# An antibody Fv against a cyanobacterial acetyltransferase

A loop glutamate, met by both antibody chains at once, marks the modelled binding site on this acetyltransferase from Cyanophyceae. All gains, losses and neutral effects described here are computed estimates rather than measurements, as are the structures.

Target sequence: MYKIIKEVFKSRLERWFKSYIETYIEQYIKQYMFEGEFDEQIKNVILNHHLVYGDPQRLRLSKSCIVNNALFNLSSGNIYIGEDVFFGHNVSLITGTHDYNKLGKERMYDFPTEGNDILIEEGVWIASNVTVIGPCKIGKHSVVAAGAVVKDDVPSYHVVAGIPAKTIKEISTR

Starting Fv: VH: QVQLVQSGAEVKKPGASVKVSCKAFGYTSTRYYIHWVRQAPGQGLEWVGWINMRFDITNYAQKFQGRVTMTRDTSISTAYMELSRLRSDDTAVYYCARGSDYPSTRAIWGQGTMVTVSS VL: DIQMTQSPSSVSASVGDRVTIACRASESVEDAVNWYQQRPGKAPQLLIYAADYLASGVPSRFSGSGSGTDFTLTINSLQPEDFATYYCQQTRKQPRTFGGGTKLEIK

Predicted starting complex, target first:
């Protein structure tokens, strides 16, 4: 009698406990892997995914470009990024502007909706924390040093730096 | 005296191509897009596309992709729109328009170019 | 593409009347709506930008309102020169689509 009762109780307890553990282990593994993968996805977005403000159809990225976490403000123009262009981190390309001679709601709402385009030609390197303000063309194979603010066109094969950015070196092509 | 002057009316057969010109007077066009908008007889306005006159970059409405080509010659301040493989429902007045720096400023429109596609 | 649905397609009114024309976007365009007036045989002319701001040289009898998806153009005290077709246009996204038009006819 004691042996039969003990075996029945043990068997039911083992099945119940196994089911309970399997359920909690599955939930715990799901939560741990999801939260860990979610944290890695958030880090990846912060570092490697660009942000778009405005109509995303205004952004044309070449397949070989690397823009990392750049901000693309498309409110007043289109942005074109050529082949083999690469950015550091926290680069901002800003088409958006407002008329500072207007006040109140006119300043806020009467802003250019087109024409302040930014063109980054092939092979350009834009270092970290650069701001580019449209309208602007950065010529092919040029380099923009970290922290620069570019508001004027940059000729091809030039290195520019500073605020506002100015040529500091020409790149030899031979 | 800012104005856009378009080429004259055209009569075409189905399957042909038409090229409409739009010459700008009284301003530099390097900053502005030139938009193309058409209007079939008795119908509303239909956006065809734009060209960035400074960068020679275009954007076409999906309906016209593959049939429209927009070009420019900045030396004479002129934009062009070419529409190929014409069909009878391409019969319309074709307008060019300059976008403004600010929306409060009225856009400048050309006088329109009638394109008639008939057998 | 964002669809712009304009109503009515036509309206008959007398000089001095108040006329309201509606435009609805298929998705939110915030306040990025323009209104145009097109007189017969002429190119369109901008009346209203950013939903409710008058373009330069437009008479104060014209006004616009709305945000998001629903927009209106109002003409207070209709004048004979207001006989035209009116179009809305969204400017939030490309293509910058037009409404189908509203023909204003004077009785």

Numbering is sequential along each chain. The glutamate, target Glu114, hydrogen-bonds to heavy-chain His35 and forms a salt bridge with light-chain Arg96. Each candidate is compared with the parent sequence, the best design up to that point.

## Lysine in place of heavy-chain Arg31, arginine in place of Thr105

Heavy-chain Arg31 hydrogen-bonds to target Asn116, while Thr105 makes no lasting contact. Predicted binding is improved, and both mutations enter the parent sequence.

Lys31 gives up the hydrogen bond, but Arg105 forms a salt bridge with target Asp110 and bonds to the Phe111 backbone. A positive charge plausibly suits this acidic loop, though neither mutation is tested alone.

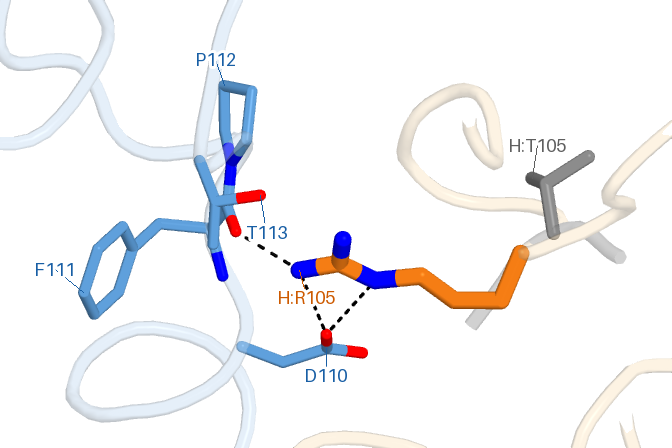
Arginine (orange) in place of heavy-chain Thr105 (gray), with target Asp110 and Phe111 (blue). In every panel, a dashed line is a polar contact in that particular model; the text goes by what most predictions agree on, which may be fewer bonds.

## Proline in place of heavy-chain Trp50, leucine in place of Phe55

Heavy-chain Trp50 rests against target Asn78, and Phe55 covers target Asp117, Leu119, Cys136 and Lys137. The pair is expected to reduce affinity and is dropped.

Proline makes no stable contact, and leucine retains only target Leu119 and Lys137. Lost aromatic surface is a likely cause.

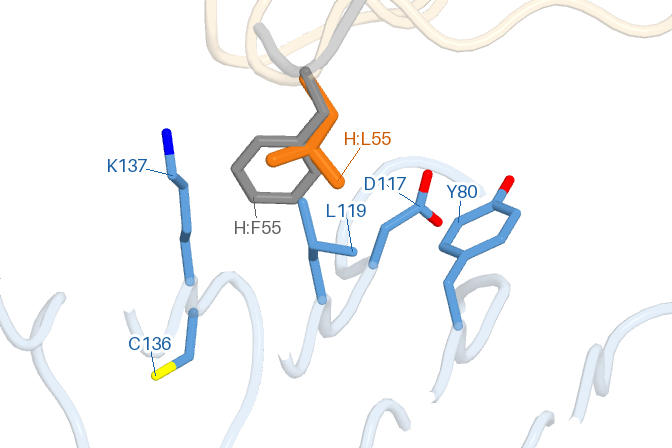
Leucine in place of heavy-chain Phe55, with target Asp117, Leu119, Cys136 and Lys137.

## Asparagine in place of heavy-chain Phe55, threonine in place of Tyr102

Heavy-chain Phe55 covers the patch around target Leu119, while Tyr102 lies against target Asp99, Phe111 and Pro112. This candidate is predicted to bind far worse, so the parent sequence stands.

Asparagine only grazes its patch, threonine sits against target Asp110, and heavy-chain Arg105 loses its salt bridge. Small polar groups probably cannot fill the space of these rings.

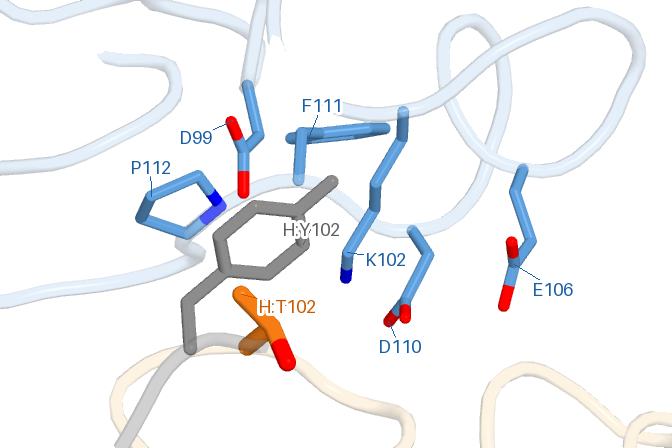
Threonine in place of heavy-chain Tyr102, with target Asp99, Asp110, Phe111 and Pro112.

## Glutamate in place of heavy-chain Asn59, lysine in place of Arg105

Heavy-chain Asn59 brushes target Arg60, and Arg105 engages target Asp110 and the Phe111 backbone. The mutations are predicted to be strongly deleterious, and neither is kept.

Glu59 gains a salt bridge to target Arg60 and a hydrogen bond to Tyr80, and Lys105 preserves the arginine's interactions. Light-chain Tyr49 lets go of target Asp110, but the contacts hardly explain so large a loss.

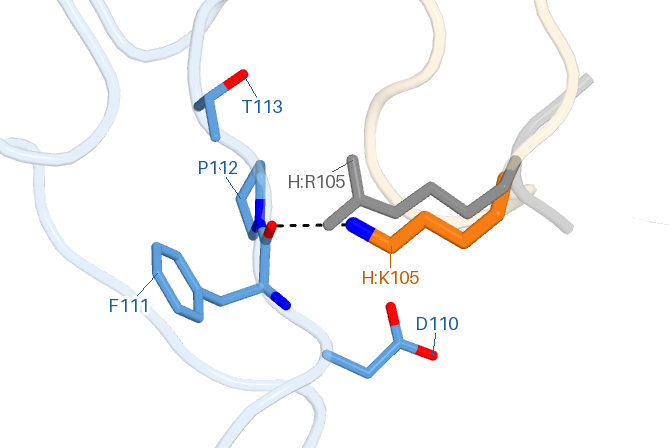
Lysine in place of heavy-chain Arg105, with target Asp110 and Phe111.

## Lysine in place of heavy-chain Tyr102, valine in place of light-chain Gln94

The tyrosine lies over target Asp99, Phe111 and Pro112, and the glutamine skims target Asp55, Gln57 and Asn78. Predicted binding is reduced, and the candidate is set aside.

The new lysine pairs with target Asp99 but also approaches the target's own Lys102, while valine makes only faint contact. Repulsion, lost ring packing and a broken salt bridge at heavy-chain Arg105 may outweigh the new charge pair.

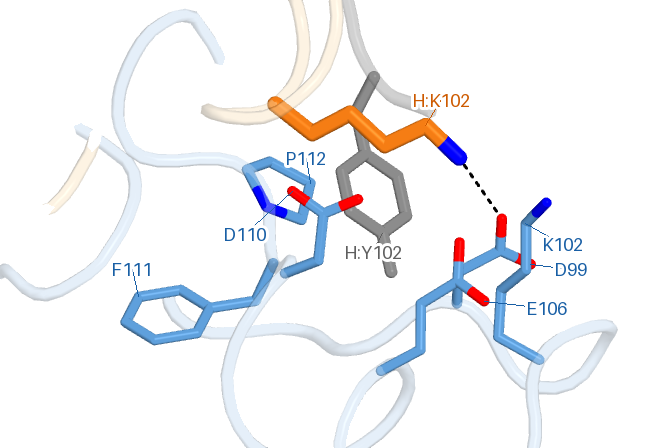
Lysine in place of heavy-chain Tyr102, with target Asp99, Lys102 and Asp110.

## Threonine in place of heavy-chain Arg54, valine in place of Ile57

Heavy-chain Arg54 forms a salt bridge with target Asp153, and Ile57 nestles against target Tyr80 and Leu119. Shortening both is expected to reduce affinity sharply, and the parent sequence is retained.

The Fv cannot be placed reliably on the target, so its new contacts are unknown. Removing a charge and some hydrophobic bulk together is a possible cause.

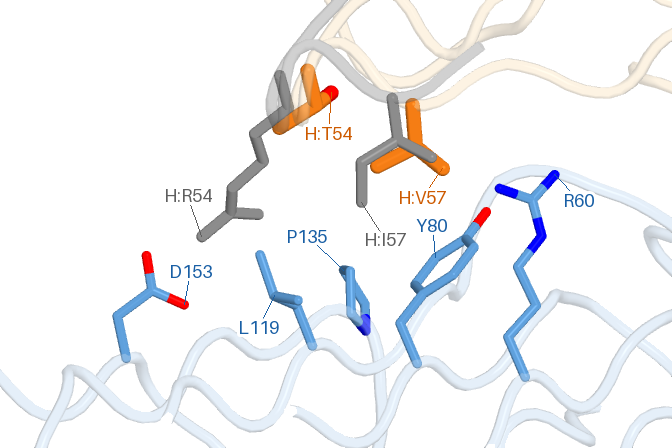
Threonine and valine in place of heavy-chain Arg54 and Ile57, with target Tyr80, Leu119 and Asp153.

## Histidine in place of heavy-chain Tyr33, tyrosine in place of Gly99

Heavy-chain Tyr33 hydrogen-bonds to target Asn78 and Asp117 and lies along Glu114 and Gly115. Heavy-chain Gly99 just reaches target Glu114. The combination is predicted to be highly damaging and is discarded.

Histidine bonds to target Glu114 and Asp117 but loses Asn78 and Gly115, and Tyr99 adds no firm contact. Either the shorter ring or crowding at the former glycine could be responsible.

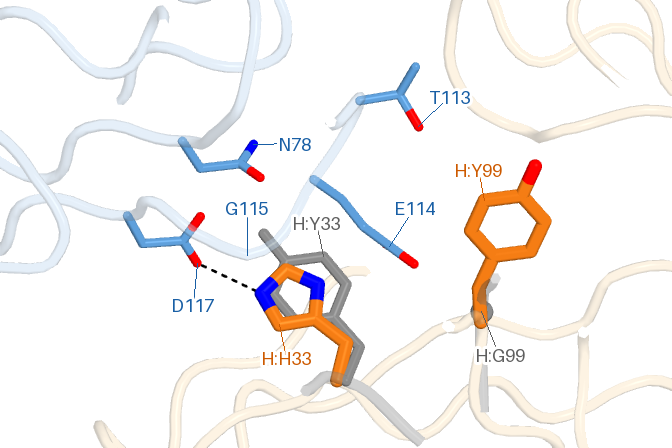
Histidine and tyrosine in place of heavy-chain Tyr33 and Gly99, with target Asn78, Glu114 and Asp117.

## Phenylalanine in place of heavy-chain Tyr33, asparagine in place of Arg54

Heavy-chain Tyr33 bonds to target Asn78 and Asp117, while Arg54 pairs with target Asp153. Predicted binding is greatly reduced, and neither mutation carries forward.

No dependable model of the complex emerges. On chemistry alone, the missing hydroxyl and positive charge are reasonable suspects.

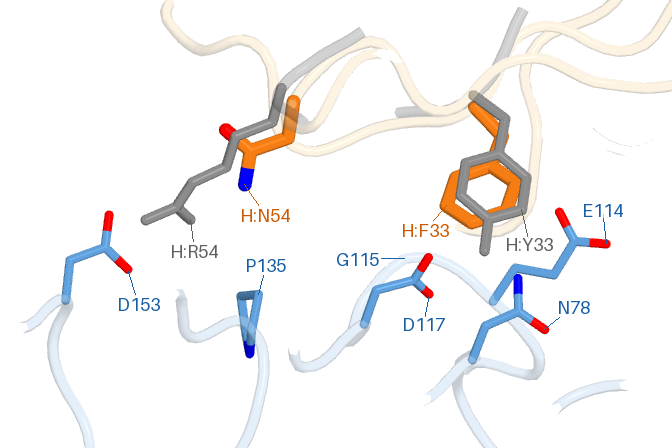
Phenylalanine and asparagine in place of heavy-chain Tyr33 and Arg54, with target Asn78, Asp117 and Asp153.

## Histidine in place of heavy-chain Trp50, methionine in place of Arg54

The tryptophan leans on target Asn78, and the arginine offsets the charge of target Asp153. Predicted to bind much worse, this candidate is also dropped.

Histidine scarcely reaches target Asn78, and methionine only brushes Pro135 and Asp153. New contacts from heavy-chain Lys31 and Asn59 apparently cannot replace the lost packing and salt bridge.

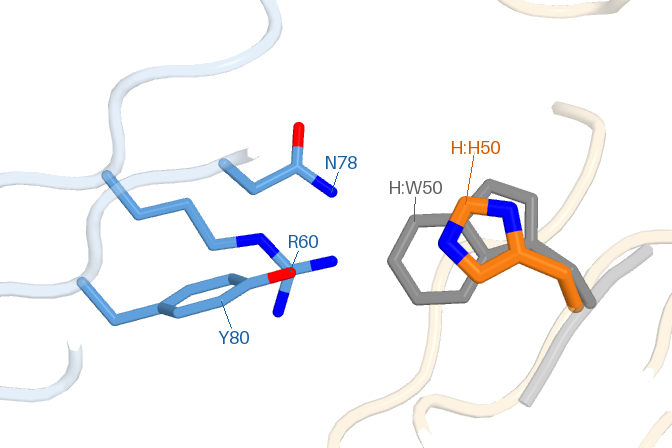
Histidine in place of heavy-chain Trp50, with target Arg60, Asn78 and Tyr80.

## Tyrosine in place of heavy-chain Asn52, alanine in place of light-chain Tyr49

Asn52 hydrogen-bonds to target Asp117, and framework residue Tyr49 bonds to and rests against target Asp110. Predicted binding is essentially unchanged, and the parent sequence stays.

Tyr52 lies over target Gly115 and Asp117, bonding to the glycine backbone, and heavy-chain Lys31 gains contacts. Ala49 falls out of contact, while heavy-chain His35 loses its hydrogen bond and Trp50 its packing. Gains and losses seem to cancel.

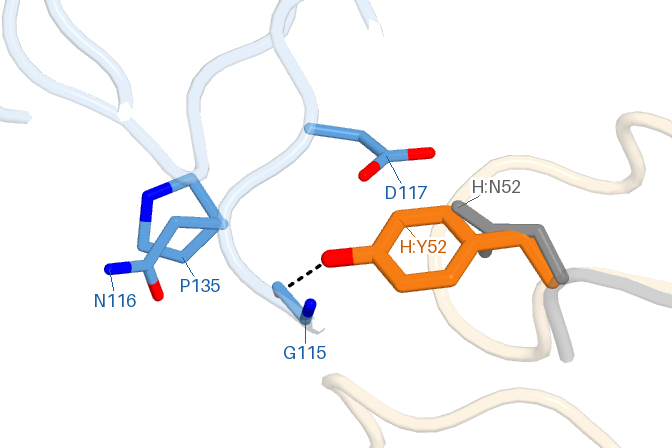
Tyrosine in place of heavy-chain Asn52, with target Gly115 and Asp117.

## Aspartate in place of heavy-chain Ser100, tyrosine in place of light-chain Thr91

Neither original residue touches the target consistently. Together the mutations are expected to enhance affinity, and both join the parent sequence.

Tyr91 settles against target Thr113, while Asp100 lightly touches target Thr113 and Glu114. Light-chain Arg96 and the Gln94 backbone gain hydrogen bonds to target Thr113 and Asp55, respectively, though light-chain Tyr49 loses its bond to target Asp110. Closer enclosure of Thr113 may explain the pair's benefit.

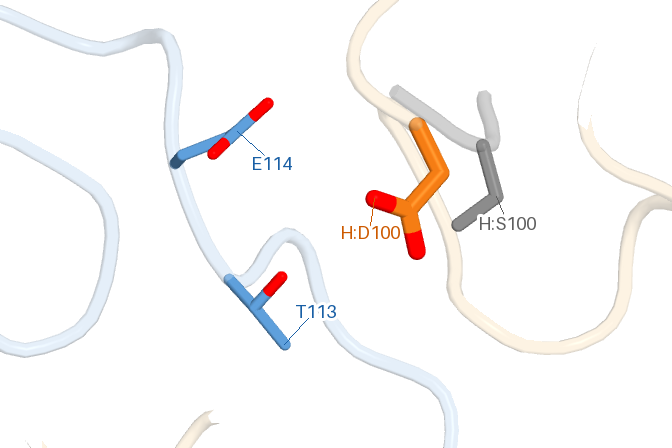
Aspartate in place of heavy-chain Ser100, with target Thr113 and Glu114.

## Phenylalanine in place of light-chain Ala32, glutamate in place of Asp52

Light-chain Ala32 and Asp52 both lack persistent target contacts. The mutations are predicted to be neutral and are not adopted.

Phenylalanine meets target Phe111, while glutamate remains unengaged. The added aromatic contact appears to contribute little.

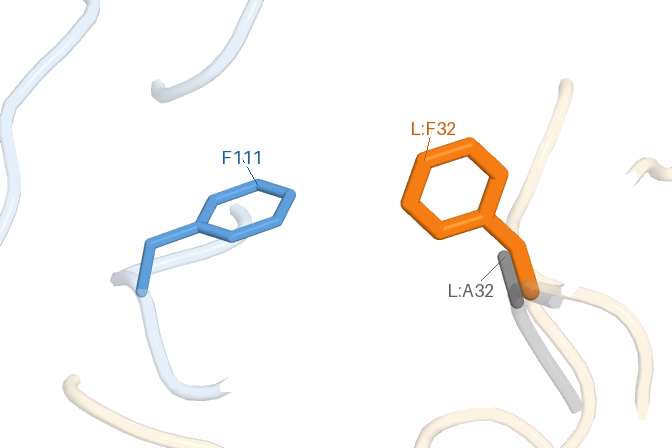
Phenylalanine in place of light-chain Ala32, with target Phe111.

## Lysine in place of heavy-chain Gly99, phenylalanine in place of light-chain Tyr53

In the current parent sequence, Gly99 grazes target Glu114 and Tyr53 rests on target Tyr109. The candidate is predicted to bind worse and is left behind.

Lysine forms no salt bridge with target Glu114, and phenylalanine shifts to target Glu106 and Asp110. Despite new hydrogen bonds elsewhere, an unpaired charge or a nonpolar ring among acids may be costly.

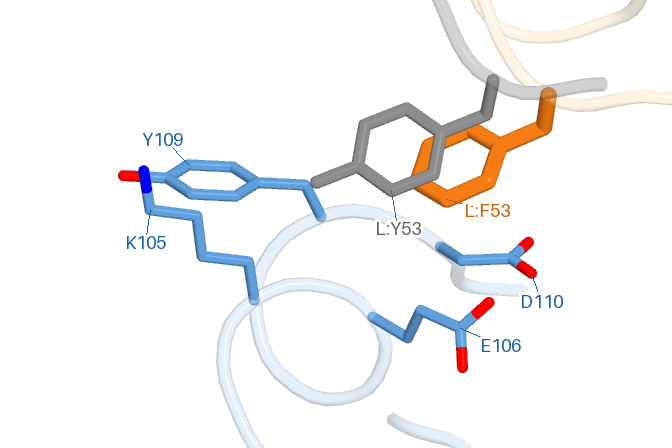
Phenylalanine in place of light-chain Tyr53, with target Glu106, Tyr109 and Asp110.

## Arginine in place of heavy-chain Gly99, valine in place of Pro103

The glycine borders target Glu114, and the proline fits against target Asp110 and Thr113. These mutations are predicted to be deleterious and are not kept.

Arginine reaches target Pro112, but valine only skims target Lys102 and Asp110. Glycine and proline both shape backbones, so replacing them may distort CDR-H3.

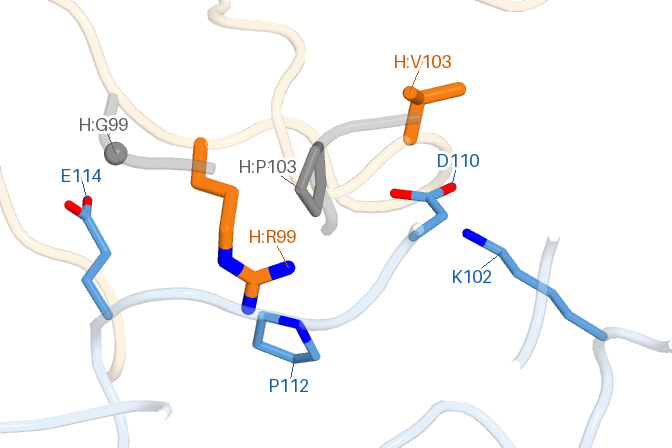
Arginine and valine in place of heavy-chain Gly99 and Pro103, with the parent overlaid on the new pose near target Asp110, Pro112 and Glu114.

## The resulting design and the target's preferences

The best design carries heavy-chain Lys31, Asp100 and Arg105 with light-chain Tyr91. Its interface is modelled with confidence, and it is predicted to bind far better than the starting Fv.

Final Fv: VH: QVQLVQSGAEVKKPGASVKVSCKAFGYTSTKYYIHWVRQAPGQGLEWVGWINMRFDITNYAQKFQGRVTMTRDTSISTAYMELSRLRSDDTAVYYCARGDDYPSRRAIWGQGTMVTVSS VL: DIQMTQSPSSVSASVGDRVTIACRASESVEDAVNWYQQRPGKAPQLLIYAADYLASGVPSRFSGSGSGTDFTLTINSLQPEDFATYYCQQYRKQPRTFGGGTKLEIK

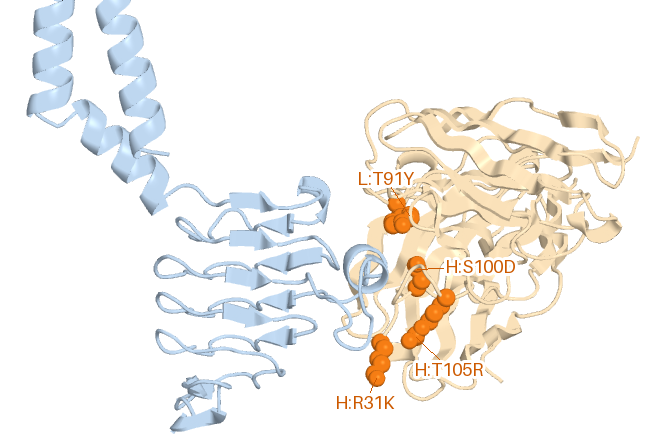
The final complex, with the target pale blue, the Fv pale orange and mutated side chains as orange spheres.

Because the mutations come in pairs, preferences at single positions are inferences. The predictions favor heavy-chain Tyr33 bonding to target Asn78 and Asp117, and heavy-chain Arg54 facing target Asp153. They also favor large aromatics at heavy-chain positions 50, 55 and 102, with hydrophobic Ile57 against target Tyr80 and Leu119. Heavy-chain His35 and light-chain Arg96 hold target Glu114, though neither is varied.

Both predicted gains add contacts along the target loop from Asp110 to Glu114, including a light-chain tyrosine against Thr113. The role of heavy-chain Arg105 is less certain, since its salt bridge is not among the final model's steady contacts.

The predictions disfavor bulk at heavy-chain Gly99, an uncharged replacement for Arg54 and smaller substitutes for the heavy-chain aromatics. They also warn against accepting a new salt bridge at the expense of existing packing.